The target is the bacterial enamine deaminase RidA.

Target sequence: MTPGVFSQSVRVGDWLFIAGQDSIGLDQQTIGAGDLVMQTNVSMMHIKDIVEAAGGTLDDVVKTTVYLLEGQDRSLFASTYQRFFKTQKRSQWMPAGLTLGVEDLAPDCLVEIDAVAYLRSRR

Starting binder sequence: MSSQEIYADIVFDFQESYRKKKELPDASARALIRSKIKELKRKGDKSLIKSLIKGLKQVVPNGDSAAMAFLDELEQ

Backbone model:
């Protein structure tokens, strides 16, 4: 994530809008270059960190949009991604969303994910 | 489970444990990860294991020698 270009998240009332998360580390290098599973996990862990910092959990994520580099294995992405919601004891639903094939992302980036959370009764 | 599914489980388990405490996963979490690595090794996909360990090492700061030693152990 390149700092300074946009907010990592914006909260409006109970709604939290989370900027696209990818697998870029502190040194501007992609964690898990060539590795869709690693990058999906890192991207989702960033989303999880942002929601938890706002006092929520991944159960509060109601919508995601996934930007998957053209040619990447959609089934492998899906099986990795869903683990963040299916392994939660309280979560019974996936967030609304879609996965889009895209021509380009940041260098070595295979996937990017943005999200919207609803933080009902979270303070 | 397929090799990729086991891989994804290991990445999830390690990152979930590590991100909260910024320290080596506890004994229970390590035992679970070792068990899944053993299963992955039985499937014989050495390049996948190498990629897994490489990626997990990128999640860990360079100064965390305990986490690095654990990851080196898993690769052997």
């Amino acid at each position: 994530m390149t700092p300074g270009v946009f907010s990592q998240s914006v909260r409006v009332g109970d709604w939290l809008f989370i900027a696209g998360q990818d697998s870029i580390g502190l040194d501007q290098q992609t964690i898990g270059a060539g590795d869709l599973v690693m990058q999906t996990n890192v991207s989702m862990m960033h989303i999880k960190d942002i929601v938890e910092a706002a006092g929520g959990t991944l159960d509060d994520v109601v919508k995601t949009t996934v930007y998957l580099l053209e040619g990447q294995d959609r089934s492998l992405f899906a099986s990795t991604y869903q683990r963040f919601f299916k392994t939660q004891k309280r979560s019974q639903w996936m967030p609304a969303g879609l996965t889009l094939g895209v021509e380009d992302l940041a260098p070595d980036c295979l996937v990017e994910i943005d999200a919207v959370a609803y933080l009902r009764s979270r303070r | 489970m397929s090799s990729q599914e086991i891989y994804a489980d290991i990445v999830f388990d390690f990152q979930e444990s590590y991100r909260k405490k910024k320290e080596l996963p506890d004994a229970s979490a390590r035992a679970l990860i070792r068990s899944k690595i053993k299963e992955l090794k039985r499937k014989g996909d050495k390049s996948l294991i190498k990629s897994l360990i490489k990626g997990l090492k990128q999640v860990v700061p360079n100064g965390d020698s305990a986490a690095m030693a654990f990851l080196d152990e898993l690769e052997q």

Every structure and binding outcome here comes from computational prediction rather than measurement.

Q: With the starting binder as the baseline, characterise the effect of its mutations K20Y and S51H on binding.

A: Unfavourable: predicted binding suffers, and neither mutation is kept. In binder helix 3, S51 only grazes target D35, whereas H51 rests against it and forms a hydrogen bond. Loop residue K20 has no steady partner, and Y20 merely brushes target K48 and E52. Meanwhile, binder F12 loses its packing against target M45, and binder R19 leaves target K48. The lost packing may outweigh the new bond.

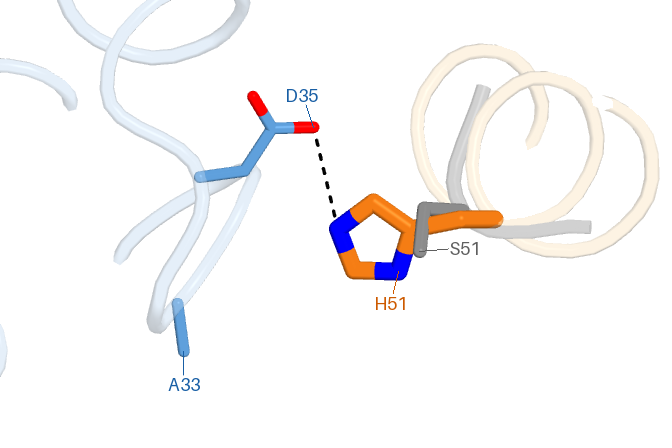
Binder S51H near target A33 and D35, with the old side chain gray, the new one orange and target residues blue. The close-ups each come from a single predicted structure, whose polar contacts are dashed; the description keeps to bonds found in a majority of the models.

Q: How do E5T and F12L look for binding?

A: Poor; predicted binding deteriorates sharply. In the baseline's helix 1, E5 hardly reaches target R83, while F12 lies against the hydrophobic target residues M45 and F84. The variant cannot be placed reliably. Leucine may fill that patch less well than an aromatic ring, though its effect cannot be separated from that of E5T.

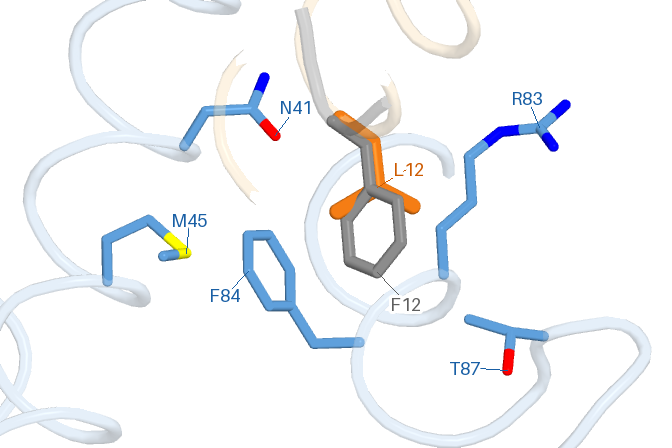
Binder F12L beside target M45, R83 and F84.

Q: Is the A8D variant an improvement over the baseline?

A: No, it is predicted to be a step backward. In helix 1, A8 sits against target R83. D8 keeps that contact and adds packing and a hydrogen bond with target T80, while binder Q4 gains target V37. However, binder Y7 and R19 lose their packing against target D35 and K48, respectively. With these neighbours, accommodating aspartate seems to cost more than it returns.

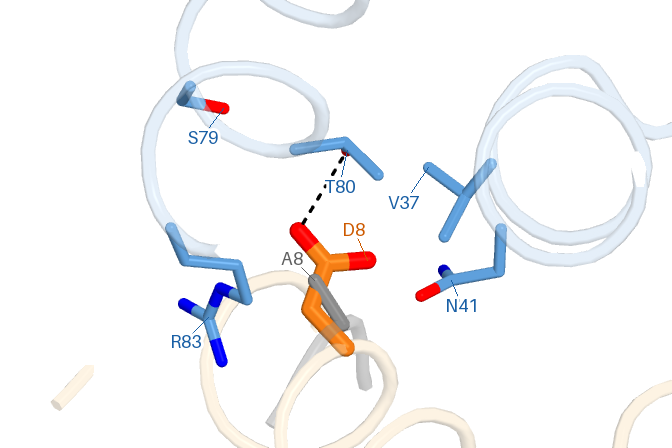
Binder A8D among target V37, N41, T80 and R83.

Q: What effect do E5R and F12M have on binding?

A: An unfavourable one: modelled binding weakens. E5 barely meets target R83, but R5 brings a positive charge close to it. M12 keeps target F84 and trades M45 for R83, while binder Q15 picks up target N41. Charge repulsion and loss of the aromatic ring are both plausible costs.

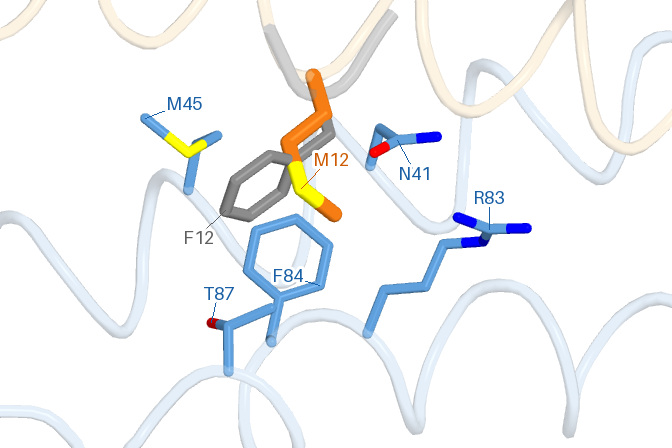
Binder F12M with target M45, R83 and F84.

Q: How does A8L look for binding?

A: Poor; computed binding falls steeply. The small methyl group of A8 fits against target R83, and with leucine there is no dependable bound arrangement. A bulky, purely hydrophobic side chain probably suits this partly polar site badly.

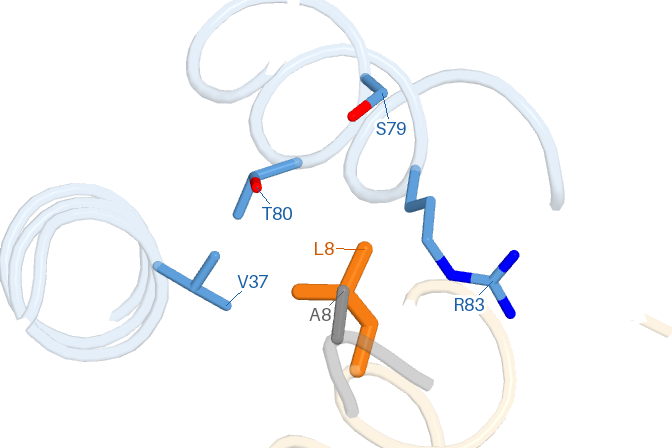
Binder A8L near target V37, T80 and R83.

Q: Does Q58N improve on the baseline?

A: No, the prediction is a step backward. In helix 3, Q58 hydrogen-bonds to the backbone of target T30 and G32 and leans on I31. Asparagine retains the amide but is one carbon shorter, so it may fall short of that backbone. The variant's placement is too uncertain to confirm this.

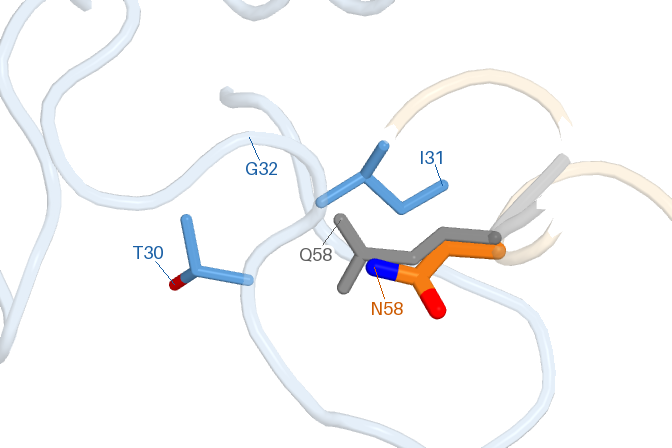
Binder Q58N alongside target T30, I31 and G32.

Q: Characterise the effect of Q4V and Y7M on binding.

A: Strongly unfavourable: predicted binding suffers greatly. In helix 1, Q4 touches target L76, while Y7 covers target D35 and V37 and hydrogen-bonds to D35. No trustworthy complex emerges for the variant. Methionine has neither tyrosine's ring nor its hydroxyl, which could explain the loss, although Q4V may contribute.

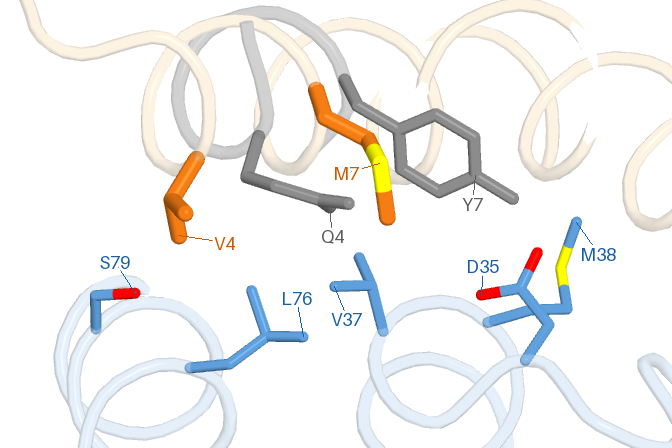
Binder Y7M and Q4V with target D35, V37 and L76.

Q: How does G55L look for binding?

A: Poor; binding is expected to deteriorate severely. G55, in helix 3, skims target I31 and M38, and the leucine variant has no convincing fit. Glycine's lack of a side chain probably lets the helix approach closely, where leucine would crowd the target.

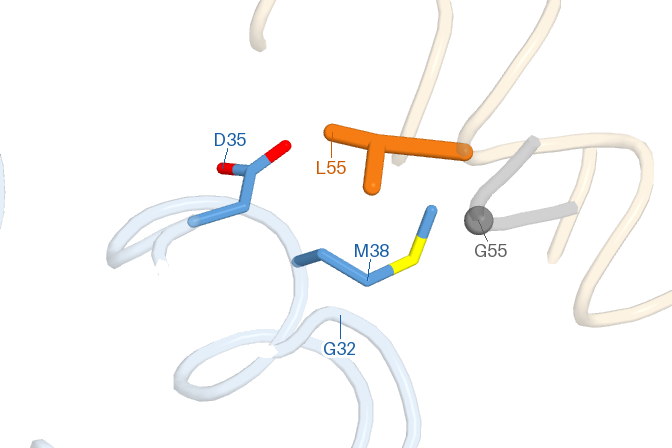
Binder G55L facing target G32, D35 and M38.

Q: Is the variant with Q15R and E16K an improvement?

A: No, it is a large predicted step backward. In helix 1, Q15 lies against target M45 and E16 forms a salt bridge with target K48. The new contacts cannot be assigned reliably. Placing a charge beside methionine and turning an attraction to lysine into a repulsion could both hurt.

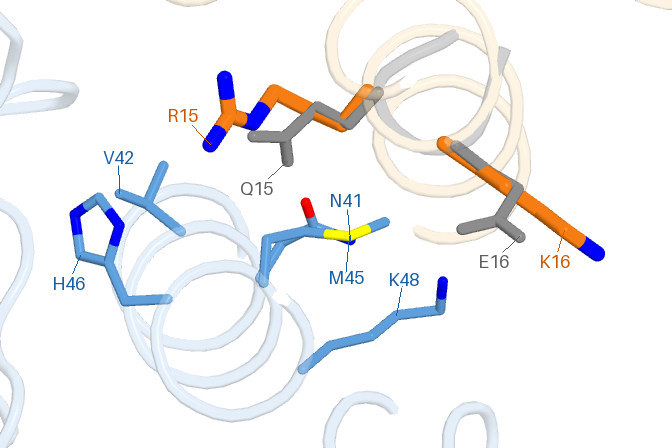
Binder Q15R and E16K near target V42, M45 and K48.

Q: What is the effect of Y7R and Q58S on binding?

A: Unfavourable: modelled binding is far weaker. Binder Y7 hydrogen-bonds to target D35, and binder Q58 to the backbone of target T30 and G32, so both contacting helices are altered at once. The resulting geometry is unresolved. Arginine could in principle pair with D35 but may not replace the ring's packing, and serine is probably too short to stand in for glutamine.

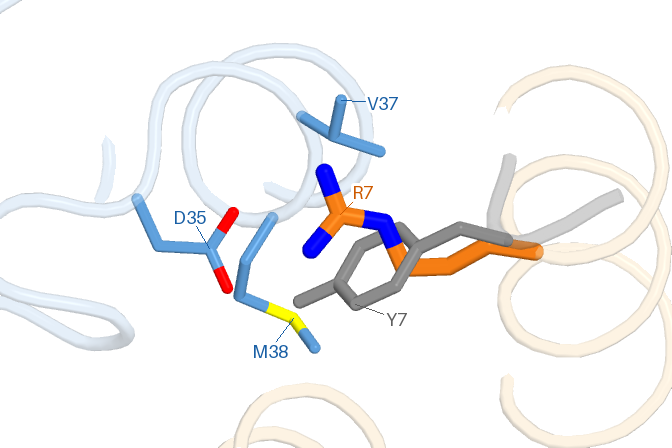
Binder Y7R beside target D35, V37 and M38.

Q: How do Y7F and F12I look for binding?

A: Poor; predicted binding drops heavily. F7 lacks the hydroxyl that Y7 offers target D35, and I12 puts a branched aliphatic group where a ring meets target M45 and F84. With no reliable model of the complex, either could be responsible. Simply staying hydrophobic at both positions appears insufficient.

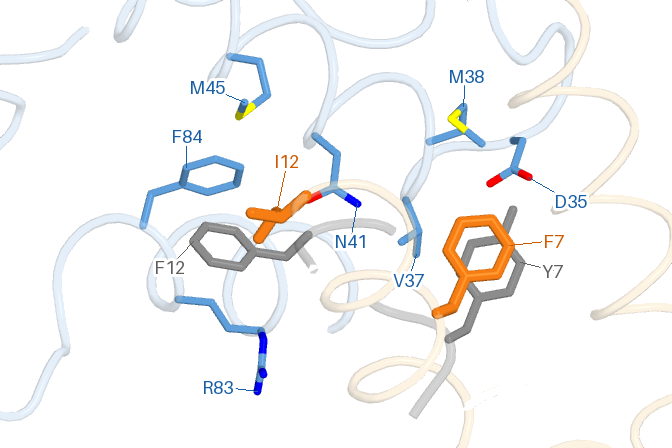
Binder Y7F and F12I with target D35, V37, M45 and F84.

Q: Do V11P and E16L improve on the baseline?

A: No, they are a major setback for computed binding. Binder V11 nestles against target M38 and N41, and binder E16 pairs with target K48. The variant finds no well-defined position on the target. Proline may distort helix 1 because it cannot donate a backbone hydrogen bond, and leucine cannot form the salt bridge.

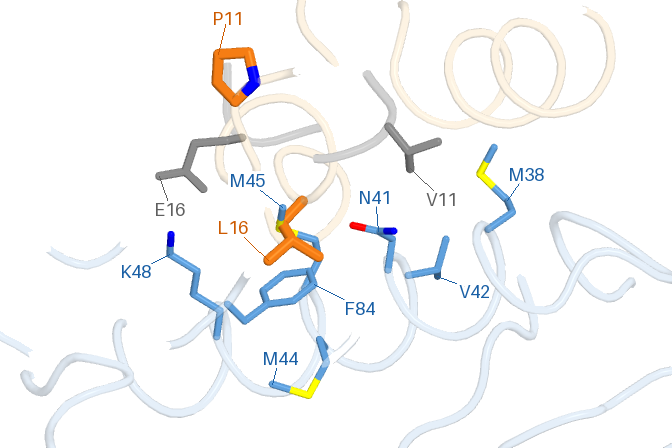
Binder V11P and E16L, overlaid on the baseline's pose, near target M38, N41 and K48.

Q: Characterise the effect of F12Y and G63R on binding.

A: Favourable: predicted binding improves, and this variant replaces the starting binder as the baseline. Y12 preserves the ring's packing against target M45 and F84 and adds a hydrogen bond to target K48. Binder loop position 63 has no lasting target contact as either glycine or arginine. The contacts point toward tyrosine as the cause, but neither mutation is tested alone.

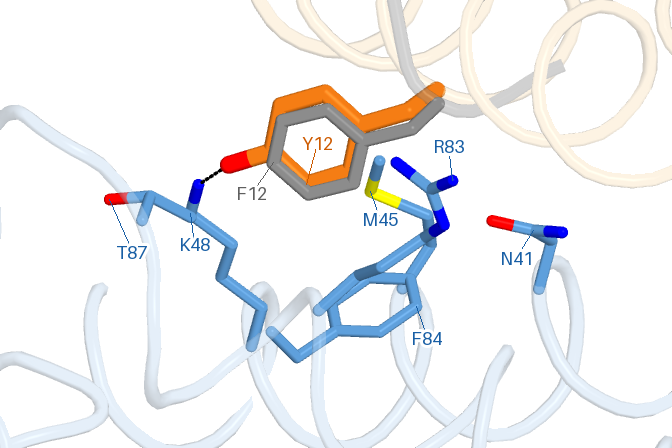
Binder F12Y among target M45, K48 and F84.

Q: How does Q15L look for binding?

A: Promising: modelled binding improves, and Q15L joins the baseline. Q15 rests on target M45, whereas L15 also engages N41 and V42 along the same target helix. A nonpolar side chain likely suits the valine and methionine there better than an amide does. As the only mutation, it can take the credit.

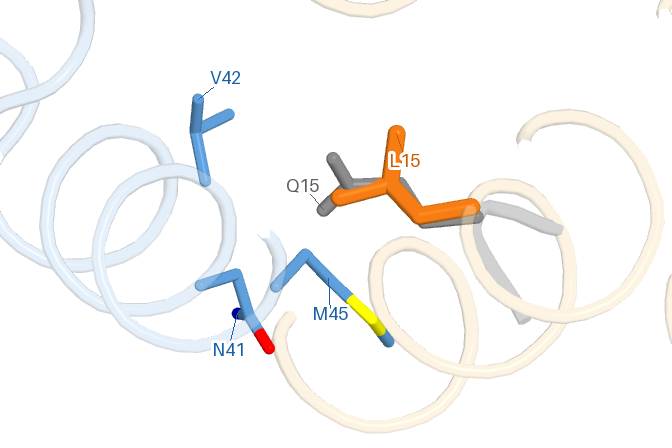
Binder Q15L facing target N41, V42 and M45.

Q: Is the variant with Q4I and A8D an improvement over this baseline?

A: Yes, a large predicted improvement, and both mutations are carried forward. I4 keeps Q4's contact with target L76 and adds V37, spanning two hydrophobic side chains. A8 makes only glancing contacts in this baseline, while D8 packs against target V37, hydrogen-bonds to N41 and forms a salt bridge with R83. Binder Y12 gains packing with target R83 but gives up its hydrogen bond to K48.

A8D alone weakens predicted binding in the starting binder, so its value seems to depend on its surroundings. I4 or the mutations already adopted may position the aspartate better, or I4 may supply much of the gain itself.

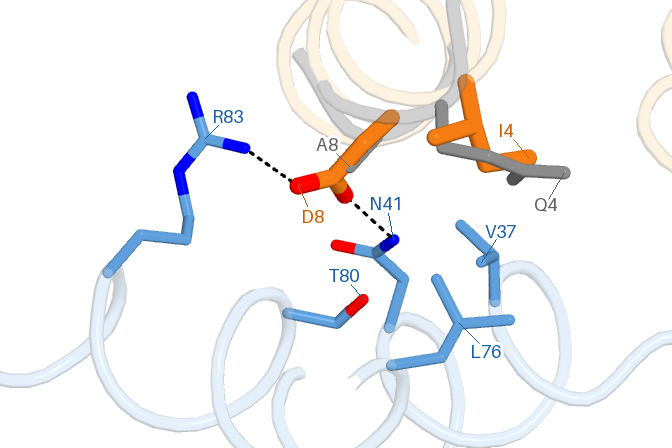
Binder A8D and Q4I with target V37, N41, L76 and R83.

Q: What effect do D8H and G55L have on binding?

A: A very unfavourable one: expected binding suffers badly. Histidine removes the negative charge that D8 presents to target R83, and leucine adds bulk where G55 passes close to target I31 and M38. The variant yields no credible bound structure. G55L is damaging by itself in the starting binder, so the share due to D8H is unknown.

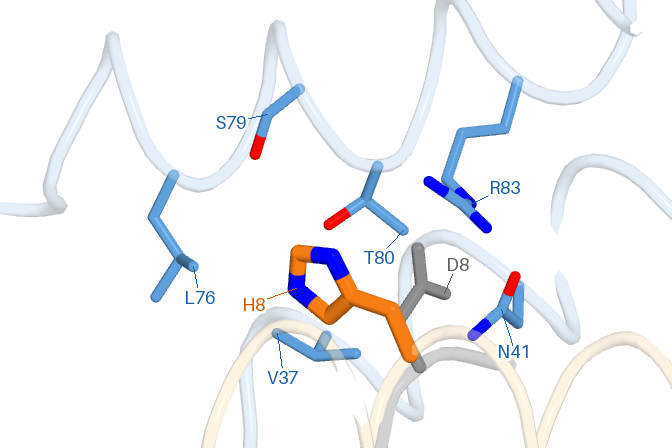
Binder D8H near target V37, N41 and R83.

Q: How does V59Y look for binding?

A: Unremarkable, with predicted binding about the same, so the baseline keeps V59. This helix 3 valine contacts target I31, and tyrosine reaches both I31 and V42. The contacts do not explain why the extra packing brings no benefit.

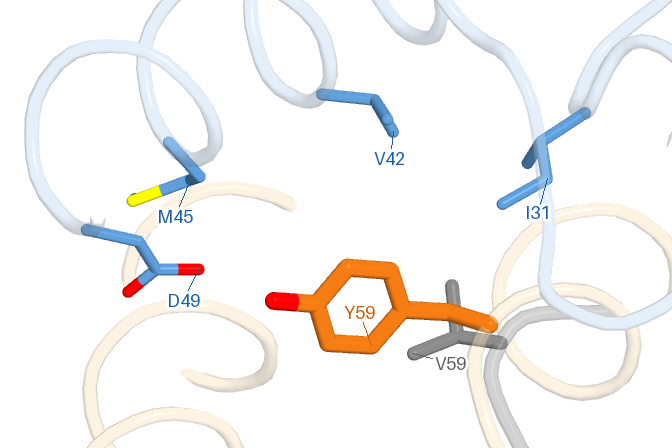
Binder V59Y beside target I31 and V42.

Q: Is the variant with E16K and Q58V an improvement?

A: No, it is a long step backward in predicted binding, and the baseline stands. K16 loses E16's salt bridge to target K48 and only brushes M45. V58 still touches target I31 but lacks Q58's hydrogen bonds to the T30 and G32 backbone. Binder R19 also leaves target K48 and loses its salt bridge to E52. Its new hydrogen bond to target H46, and new packing of binder D8 against target T80, apparently cannot compensate.

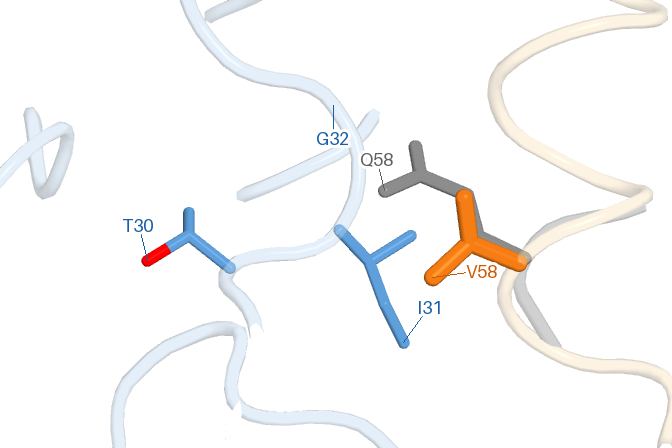
Binder Q58V alongside target T30, I31 and G32.

The best design carries Q4I, A8D, F12Y, Q15L and G63R. It has a confidently modelled interface and is predicted to bind far better than the starting binder.

Final binder sequence: MSSIEIYDDIVYDFLESYRKKKELPDASARALIRSKIKELKRKGDKSLIKSLIKGLKQVVPNRDSAAMAFLDELEQ

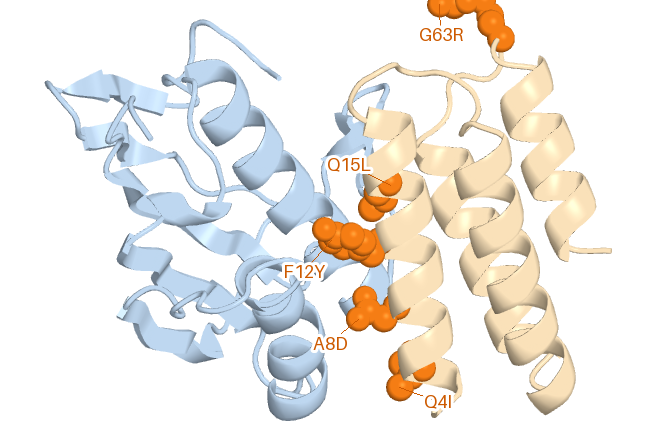
The final complex, with the target pale blue, the binder pale orange and side chains that differ from the start as orange spheres.

The predictions favour a binder whose helix 1 lays nonpolar side chains along the target's helices: I4 against target V37 and L76, V11 against M38 and N41, and L15 against N41, V42 and M45. They also favour tyrosine at binder positions 7 and 12, the first hydrogen-bonding to target D35 and the second covering target M45, R83 and F84. Complementary charges surround this packing. Binder D8 and D9 pair with target R83, binder E16 with target K48, binder R19 with target D49 and E52, and binder K20 with target E52. D8 is favoured only in the company of the other adopted mutations.

On helix 3, the predictions favour glycine at 55 and a glutamine at 58 long enough to reach the target backbone. Binder L56 and V59 supply hydrophobic contact with target M38 and I31, and position 59 tolerates a larger ring. The clearest things to avoid are leucine at binder position 8 or 55 and a shorter side chain at 58. Paired mutations also argue, less directly, against replacing Y7, losing the aromatic ring at 12, putting proline at 11, or placing positive charge at 5, 15 or 16.